The surface this binder covers on the HPt domain-containing protein from Geoalkalibacter is mostly helical. It combines an acidic stretch near the N-terminus, a proline-rich loop, a helix from the middle of the sequence and the C-terminal tip. The binder is an antibody Fv.

Target sequence: MSSNTLPPPVDLTDLIEDLGSQKSVISSLIEQFNIDCPRYVRTLNEAICQKDGAKIEKTAHSMKSLLGIFQALQAYALAEEVEQRGRENKFEGIDALAVELNQEVERVQTYLARF

Starting design: VH: QVQLVQSGAEVKKPGASVKVSCKASGYTFELLHIHWVRQAPGQGLEYMGWILNDNGETNYAQKFQGRVTMTRDTSISTVYMEVRRLRSDDTAVYYCATLGNRNDVWGQGTLVTVSS VL: DIVMTQSPSSLSASVGDRVTITCRASQNVYKNLHWYQHEPGKAPKLLIYAASNLGGGVTSRFSGSGSGTDFTLTISTLQPEDFATYYCLQRFGAIDTFGGGTKVDIK

This is the structural model for those sequences.
Amino acid sequence: MSSNTLPPPVDLTDLIEDLGSQKSVISSLIEQFNIDCPRYVRTLNEAICQKDGAKIEKTAHSMKSLLGIFQALQAYALAEEVEQRGRENKFEGIDALAVELNQEVERVQTYLARF
Amino acid sequence: QVQLVQSGAEVKKPGASVKVSCKASGYTFELLHIHWVRQAPGQGLEYMGWILNDNGETNYAQKFQGRVTMTRDTSISTVYMEVRRLRSDDTAVYYCATLGNRNDVWGQGTLVTVSS
Amino acid sequence: DIVMTQSPSSLSASVGDRVTITCRASQNVYKNLHWYQHEPGKAPKLLIYAASNLGGGVTSRFSGSGSGTDFTLTISTLQPEDFATYYCLQRFGAIDTFGGGTKVDIK
């Protein structure tokens, strides 16, 4: 599947309606995402390596909160699936799922950098 | 408060083109993604496609590939949607929208009538 | 494009009835499925977002459930203002797609 068939990785409609015309607040949220998201990706990868289901669940939950700010629907859906697998201690195939999640998160970061 | 105001109703003949405008106000235009949806009389809602206002990137539903073009003019905060080679079954109300999870903003709709 | 199959296409019901409407997606959309209420001449109104969350100002008579490919909208106690057409919309694919709609008419 080519990149031309991918949906936009975020949508800012909810954020704009919630914050009004405050560009500086939106920019600050993007900056905080760029700080926090790599830390959560690293923490998640470590938790998967250790097969620590509780830490996988908690980290994926935190990633969902960040992704939800920007309505990053594709990344959010993948993070939710990772969260569920952590909750249930189901690690089969979780490495591949984590790769997909990391790719979508990178799409989010690349998109947000345009602003 | 984002607001979307569309151009007025149009009457066209088969084979012609129509270009509907959608002017955004209330926030920074380049942060918006604009979706287009239509409804023909007696029919359901039909998704047409989207445009990213920052760089003009578009994608269209398969049914409209090759006949629909969306563009924007950032200097006047306006998106355009053009349908070419109009047919009678293109008669519909056309809406522009921003679609959030919790918050939607819809234009008022533009009736396009295609008749000979 | 992801195909959304909505059923029934229409139904007749009385005030006070429980109404159930279903959508099936042609592929996994996770929970990226929204429900809209639509009256002719007006813009669609968001009822349920992300499968199960109430839209702003939406009465709790409406509820949504499901994930993956199978989704349900329920109206617990139908009111006169609920006679309208209802649409599901998936927002996971590269292009959003609506279901065919369900017209709820007075019996």

However plausible they look, all structures and binding effects here are computed predictions, not measurements. Binder residues carry H: or L: for the heavy or light chain, target residues have no prefix, and numbering is sequential along each chain. Each mutant is built on the template, the best design so far.

At the start, CDR-H3 meets the acidic D14, E17 and D18, while CDR-H1 covers L12 and I16. CDR-H2 lies against P8 and R114, and the light chain reaches Q74, A77 and E80.

Does H:T58→A + H:N103→G strengthen binding to the target?

Result: No, predicted binding stays about the same. Position H:58 has no steady target contact in either form. In CDR-H3, glycine gives up the hydrogen bonds of H:N103 to D14 and its packing on E17. Meanwhile H:H33 gains a hydrogen bond to the V10 backbone and L:Y30 settles against L78 and E81, which may compensate. Neither mutation is kept.

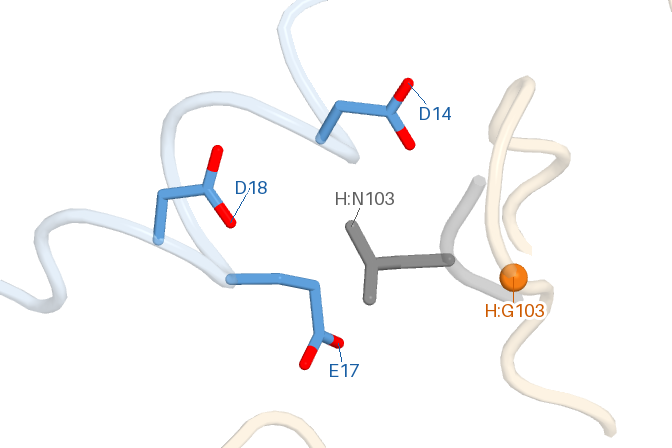
H:N103→G is shown with D14, E17 and D18, the old side chain in gray, the new in orange and the target's residues in blue. Only one of the repeated predictions is pictured each time, with dashes for its possible hydrogen bonds; the discussion ignores those that don't recur across predictions.

Is H:N101→Q favourable or unfavourable for binding?

Result: Neither; it looks neutral in the model. This CDR-H3 residue keeps its backbone hydrogen bonds to D14 and Q71 and still rests against Q71. The longer glutamine also reaches L73, apparently to little effect, and the template retains asparagine.

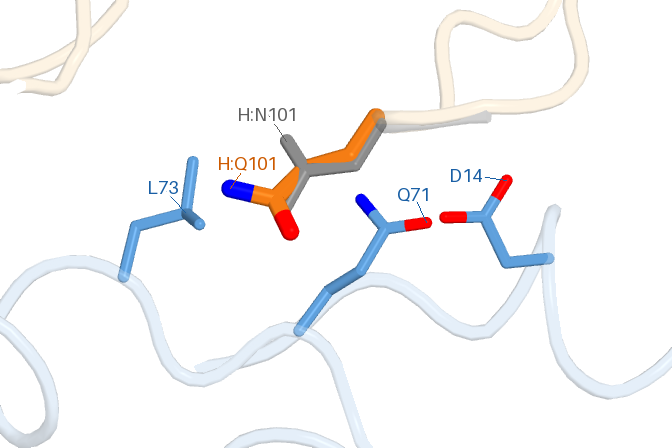
H:N101→Q is shown with D14, Q71 and L73.

Does H:G100→T + L:Y30→H give better affinity than the template has?

Result: No, predicted affinity is far poorer. H:G100 in CDR-H3 grazes D11, T13, D14 and Q71, while L:Y30 in CDR-L1 lies against A77. The mutant cannot be placed reliably on the target, so its contacts are unknown. Threonine may crowd the loop, or histidine may pack less well than tyrosine. Both are dropped.

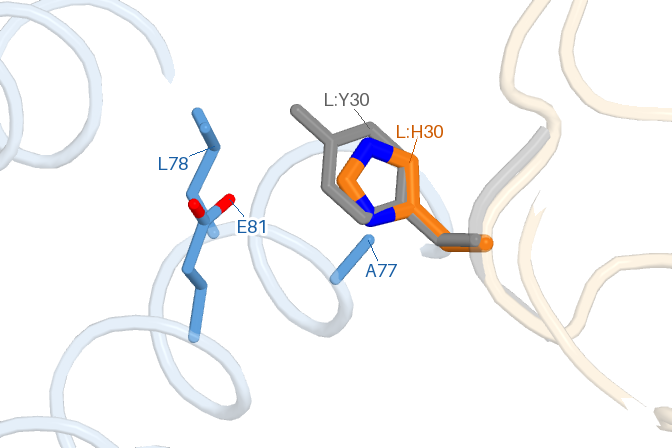
L:Y30→H is shown with A77, L78 and E81.

Might the L:K31→T + L:G93→S mutant be expected to bind more poorly?

Result: No; binding is expected to be similar. Threonine removes the salt bridge from L:K31 in CDR-L1 to E80, and position L:93 in CDR-L3 only brushes P7 either way. The backbone hydrogen bond from L:F92 to Q74 also goes, while H:N59 gains a hydrogen bond to the N4 backbone and L:A94 meets P7. The salt bridge seems dispensable in this setting, but the template stays unchanged.

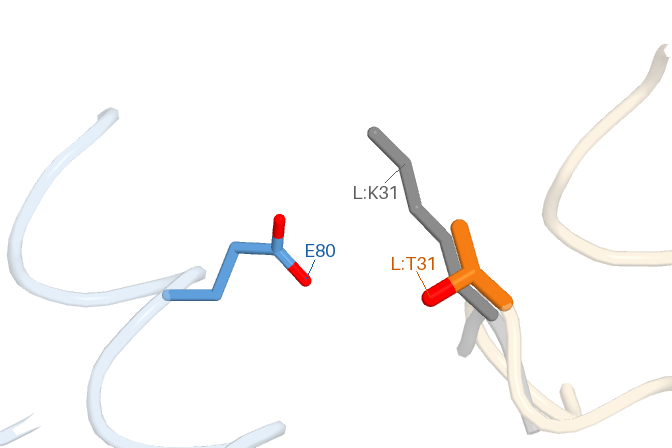
L:K31→T is shown with E80.

Could H:L52→P boost the binder's hold on the target?

Result: No, it is predicted to reduce binding sharply. H:L52 in CDR-H2 makes a nonpolar contact with P8, and with proline no dependable binding arrangement emerges. Proline restricts the backbone and lacks an amide hydrogen, so it may distort the loop as well as remove that contact. Leucine stays.

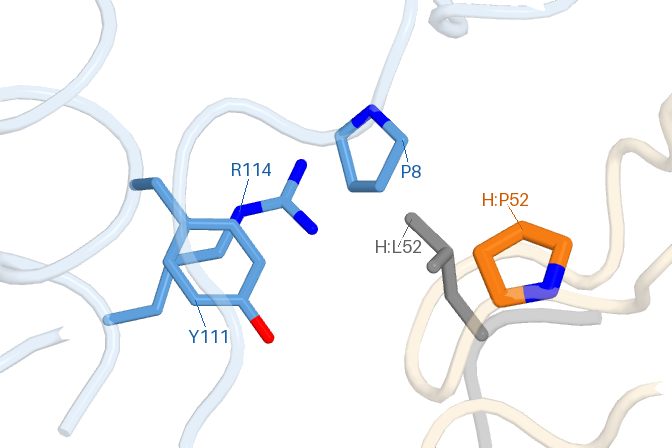
H:L52→P is shown with P8, Y111 and R114.

Does H:N55→R strengthen binding?

Result: Yes, it strengthens predicted binding. In CDR-H2, asparagine hydrogen-bonds to R114, whereas arginine packs against it despite their like charges. Nearby, H:E57 forms a salt bridge with R114, H:W50 gains packing on P7, and H:H33 hydrogen-bonds to the V10 backbone. Arginines can stack when a neighbouring acid offsets their charge, so the benefit may come from this wider arrangement. This mutant becomes the template.

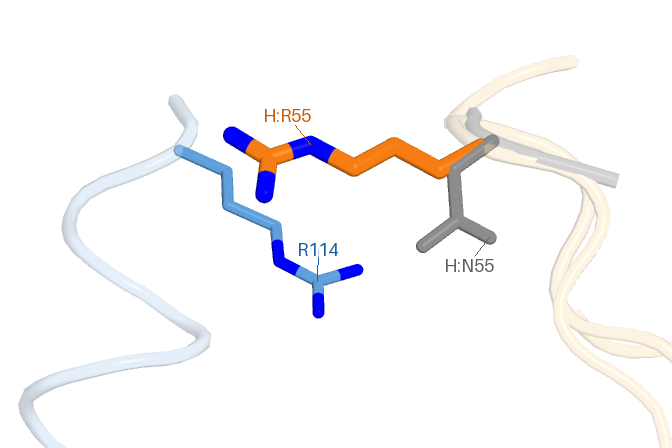
H:N55→R is shown with R114.

Is H:L31→F + H:D54→I favourable or unfavourable for binding?

Result: Strongly unfavourable, by prediction. H:L31 in CDR-H1 nestles among L12, I16 and F115, while H:D54 in CDR-H2 forms a salt bridge with R114 and touches F115. The mutant yields no trustworthy complex. Phenylalanine may be too bulky, and isoleucine cannot pair with a charge, but their effects cannot be separated. Neither is kept.

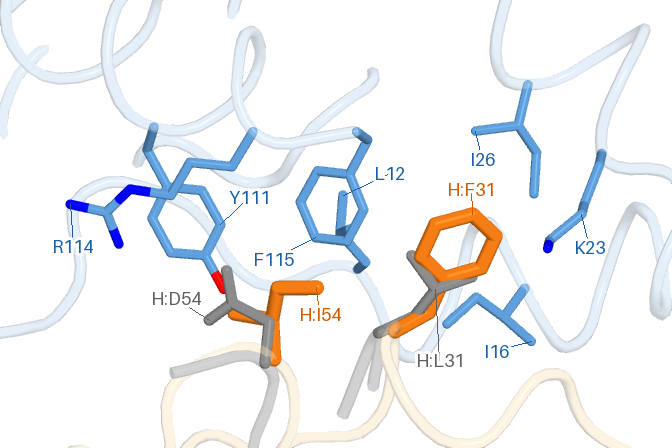
H:L31→F + H:D54→I is shown with L12, I16, K23, I26, Y111, R114 and F115.

Does H:D54→E + H:R102→W improve on the template's affinity?

Result: No, computed affinity is much poorer, and the binder's placement becomes uncertain. H:R102 in CDR-H3 forms salt bridges with D14 and D18, which neutral tryptophan cannot replace. Glutamate at H:54 keeps the charge facing R114, but its extra length may spoil the geometry. Either could be responsible, and both are discarded.

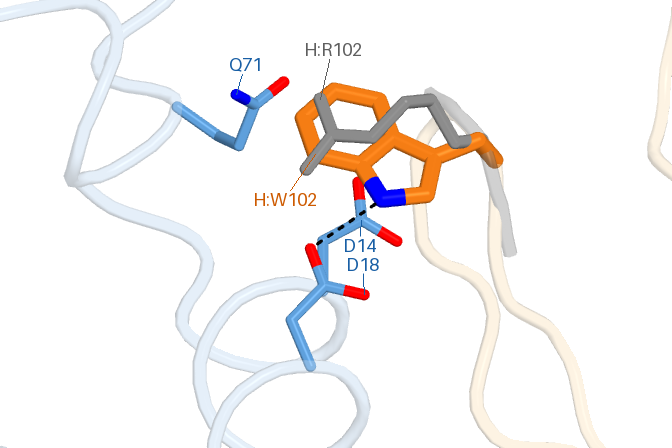
H:R102→W is shown with D14, D18 and Q71.

Might the L:R91→I mutant bind more poorly?

Result: Yes, far poorer binding is expected. L:R91 in CDR-L3 lies against L73 and makes a backbone hydrogen bond to Q74, whereas the mutant finds no convincing position on the target. Short, branched isoleucine may lack arginine's reach or disturb the loop, even though the neighbouring L73 is hydrophobic. Arginine stays.

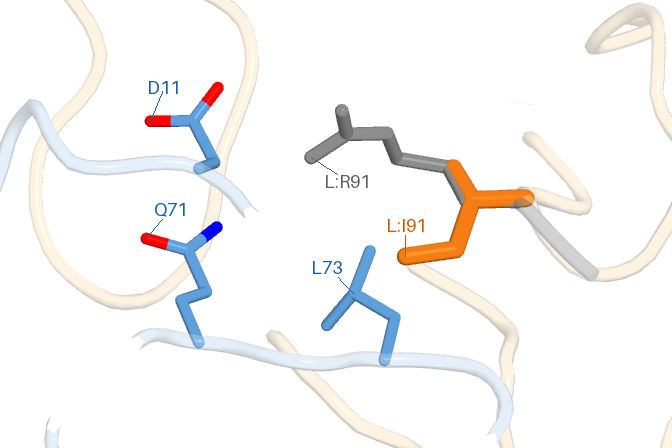
L:R91→I is shown with D11, Q71 and L73, with the mutant overlaid on the earlier design's pose.

Could H:Y27→L + H:G100→L boost binding?

Result: No, modelled binding falls steeply. H:Y27 in CDR-H1 covers I16, G20 and S21, and H:G100 skims the surface around T13 and D14. There is no reliable mutant structure to compare. Both mutants that enlarge H:G100 fare badly, suggesting a need for glycine's size or flexibility, although neither tests it alone. The template is unchanged.

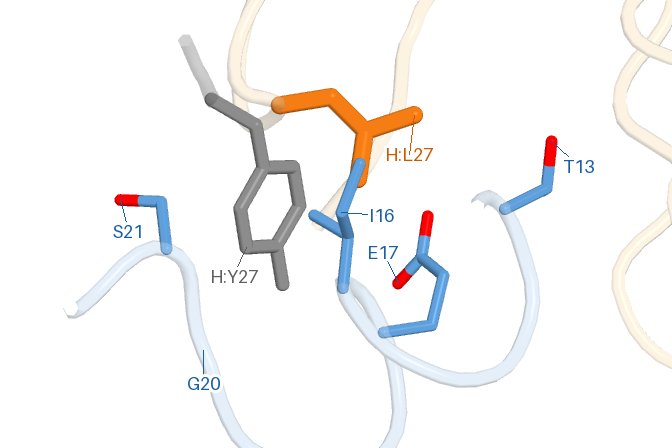
H:Y27→L is shown with T13, I16, E17, G20 and S21, with the mutant overlaid on the earlier design's pose.

Does H:R55→D strengthen binding?

Result: No, predicted binding gets much weaker. Aspartate replaces the like-charge contact with a salt bridge to R114, which looks attractive in isolation. However, H:E57 loses its own bridge to R114 and H:W50 loses its packing on P7. Another acid beside H:D54 and H:E57 may compete for the same partner and unsettle the loop. H:R55 remains.

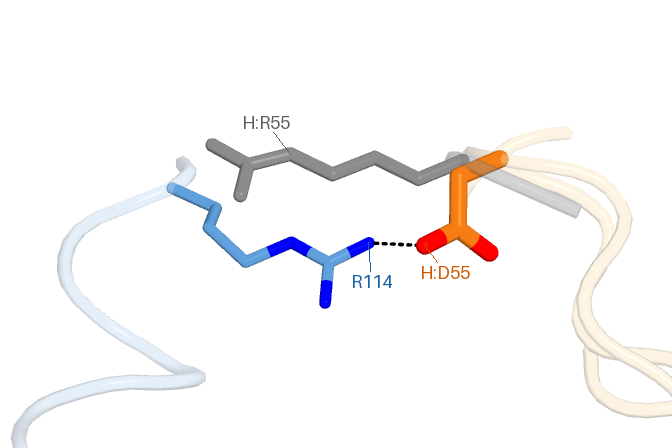
H:R55→D is shown with R114.

Is L:F92→L favourable or unfavourable for binding?

Result: Unfavourable in the prediction. In this template, L:F92 in CDR-L3 rests on Q74 and A77 and makes a backbone hydrogen bond to Q74. Leucine keeps only the packing on Q74, suggesting that it covers too little of this helix. Phenylalanine is retained.

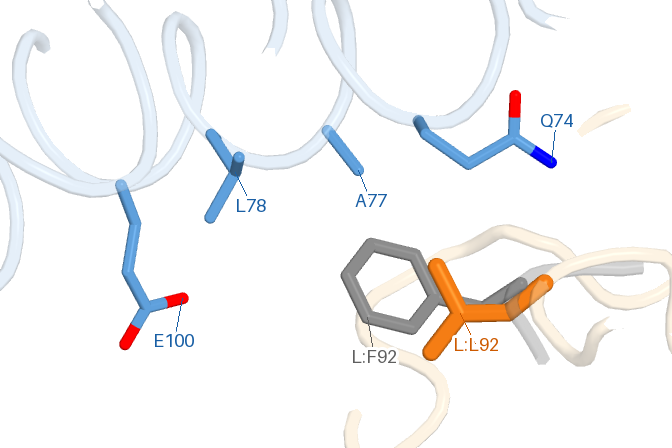
L:F92→L is shown with Q74, A77, L78 and E100.

Does H:D54→T give better affinity than the template has?

Result: No, expected affinity is far poorer, with no well-defined complex. Threonine lacks the charge for aspartate's salt bridge to R114 and may fit differently against F115. Because this mutation comes alone, it points to H:D54 itself as important, consistent with the paired mutants that carry isoleucine or glutamate there. Aspartate stays.

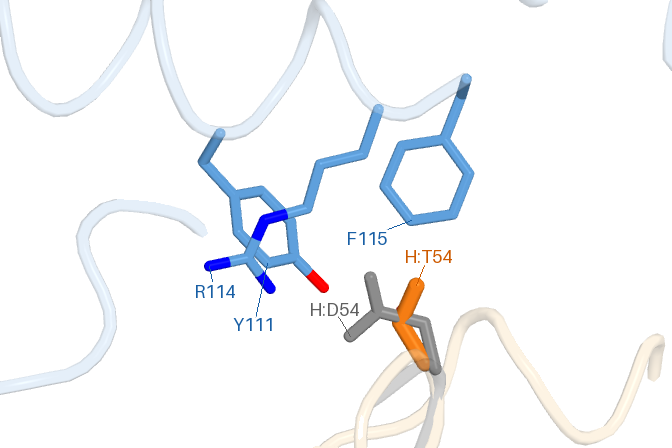
H:D54→T is shown with Y111, R114 and F115, with the mutant overlaid on the earlier design's pose.

Might the H:Y27→S + H:T98→Y mutant bind more poorly?

Result: No; it is predicted to bind better. Serine trades the packing of H:Y27 on I16, G20 and S21 for a backbone hydrogen bond to K23. In CDR-H3, H:Y98 lies against T13, as threonine does. H:T28 now meets I16 and S21, and H:L32 meets L12, while H:H33 loses its contacts with V10 and Y111. CDR-H1 appears to reseat on the hydrophobic patch, though neither mutation can take sole credit. Both enter the template.

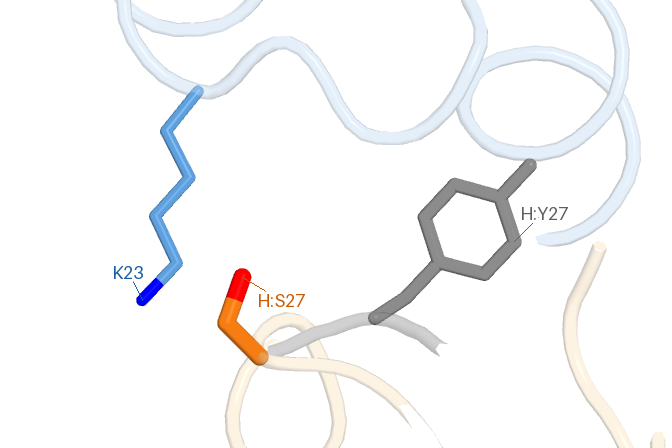
H:Y27→S is shown with K23, with the earlier binder overlaid on the mutant's pose.

Could L:F92→W boost binding?

Result: Yes, the model favours it. In the current template, phenylalanine packs only against Q74. Tryptophan keeps that contact and the backbone hydrogen bond while extending over A77 and L78, and L:Y30 also reaches L78. Together with the leucine result, this suggests that the helix rewards a broad aromatic surface. The mutation is kept.

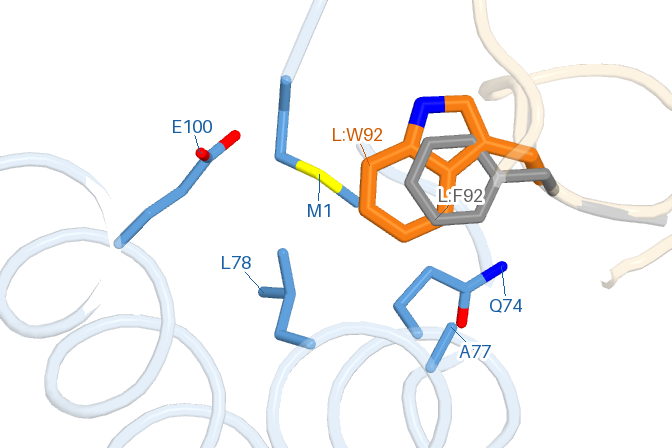
L:F92→W is shown with M1, Q74, A77, L78 and E100.

Does H:R55→W + L:A94→M strengthen binding?

Result: No, computed binding gets far weaker. H:R55 lies against R114, and L:A94 in CDR-L3 touches L6. The mutant cannot be positioned with confidence, so its contacts offer no explanation. Tryptophan might disrupt the charged cluster, or methionine might crowd the N-terminal loop. Neither is kept.

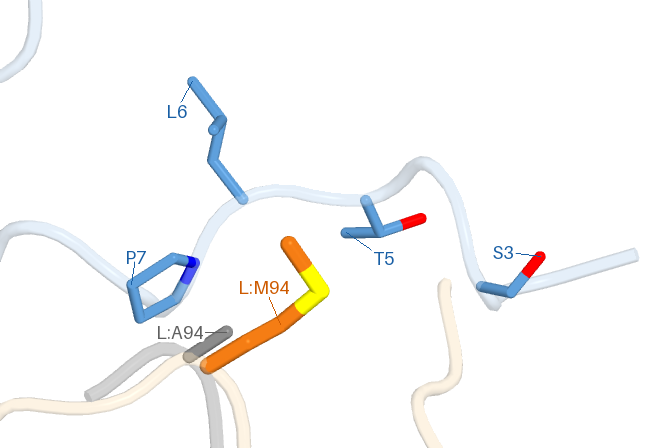
L:A94→M is shown with S3, T5, L6 and P7.

The best design overall carries H:Y27→S + H:N55→R + H:T98→Y + L:F92→W and is predicted to bind far better than the starting design.

Final design: VH: QVQLVQSGAEVKKPGASVKVSCKASGSTFELLHIHWVRQAPGQGLEYMGWILNDRGETNYAQKFQGRVTMTRDTSISTVYMEVRRLRSDDTAVYYCAYLGNRNDVWGQGTLVTVSS VL: DIVMTQSPSSLSASVGDRVTITCRASQNVYKNLHWYQHEPGKAPKLLIYAASNLGGGVTSRFSGSGSGTDFTLTISTLQPEDFATYYCLQRWGAIDTFGGGTKVDIK

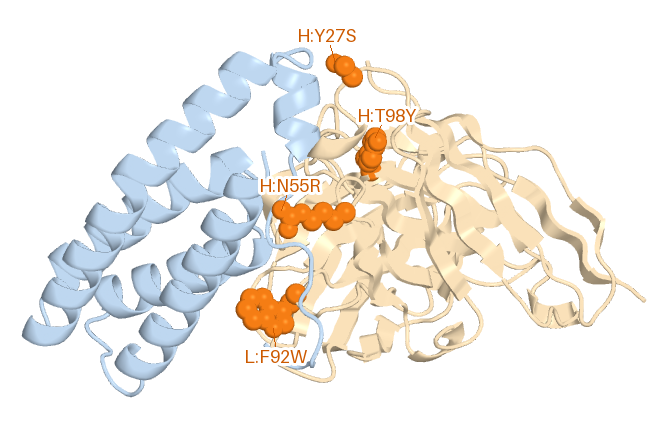
The final complex is shown with the target in pale blue, the binder in pale orange and the side chains that differ from the start as orange spheres.

Around R114, the predictions favour a short acid at H:54 and arginine at H:55, with H:E57 supplying another salt bridge. On the helix bearing Q74, A77 and L78, they favour a large aromatic at L:92, with arginine retained at L:91 against L73. These preferences at H:54, H:55, L:91 and L:92 are the best supported, because each position is tested alone.

Serine at H:27 and tyrosine at H:98 are favoured as a pair, in an interface where H:T28, H:L31 and H:L32 cover the patch around L12 and I16. H:W50 and H:L52 offer nonpolar surfaces to the proline-rich loop. H:N101, H:R102 and H:N103 hold D14 through backbone hydrogen bonds, and H:R102 adds a positive charge opposite D18. The side chains at H:101 and H:103 appear to allow some variation.

The predictions argue against proline at H:52, threonine at H:54, aspartate at H:55, isoleucine at L:91 and leucine at L:92. Less certainly, since the evidence comes from paired mutations, they discourage replacing H:R102 or enlarging H:G100, H:L31 or L:A94. They also favour judging a new salt bridge by what it displaces, since a contact gained at one position can cost its neighbours theirs.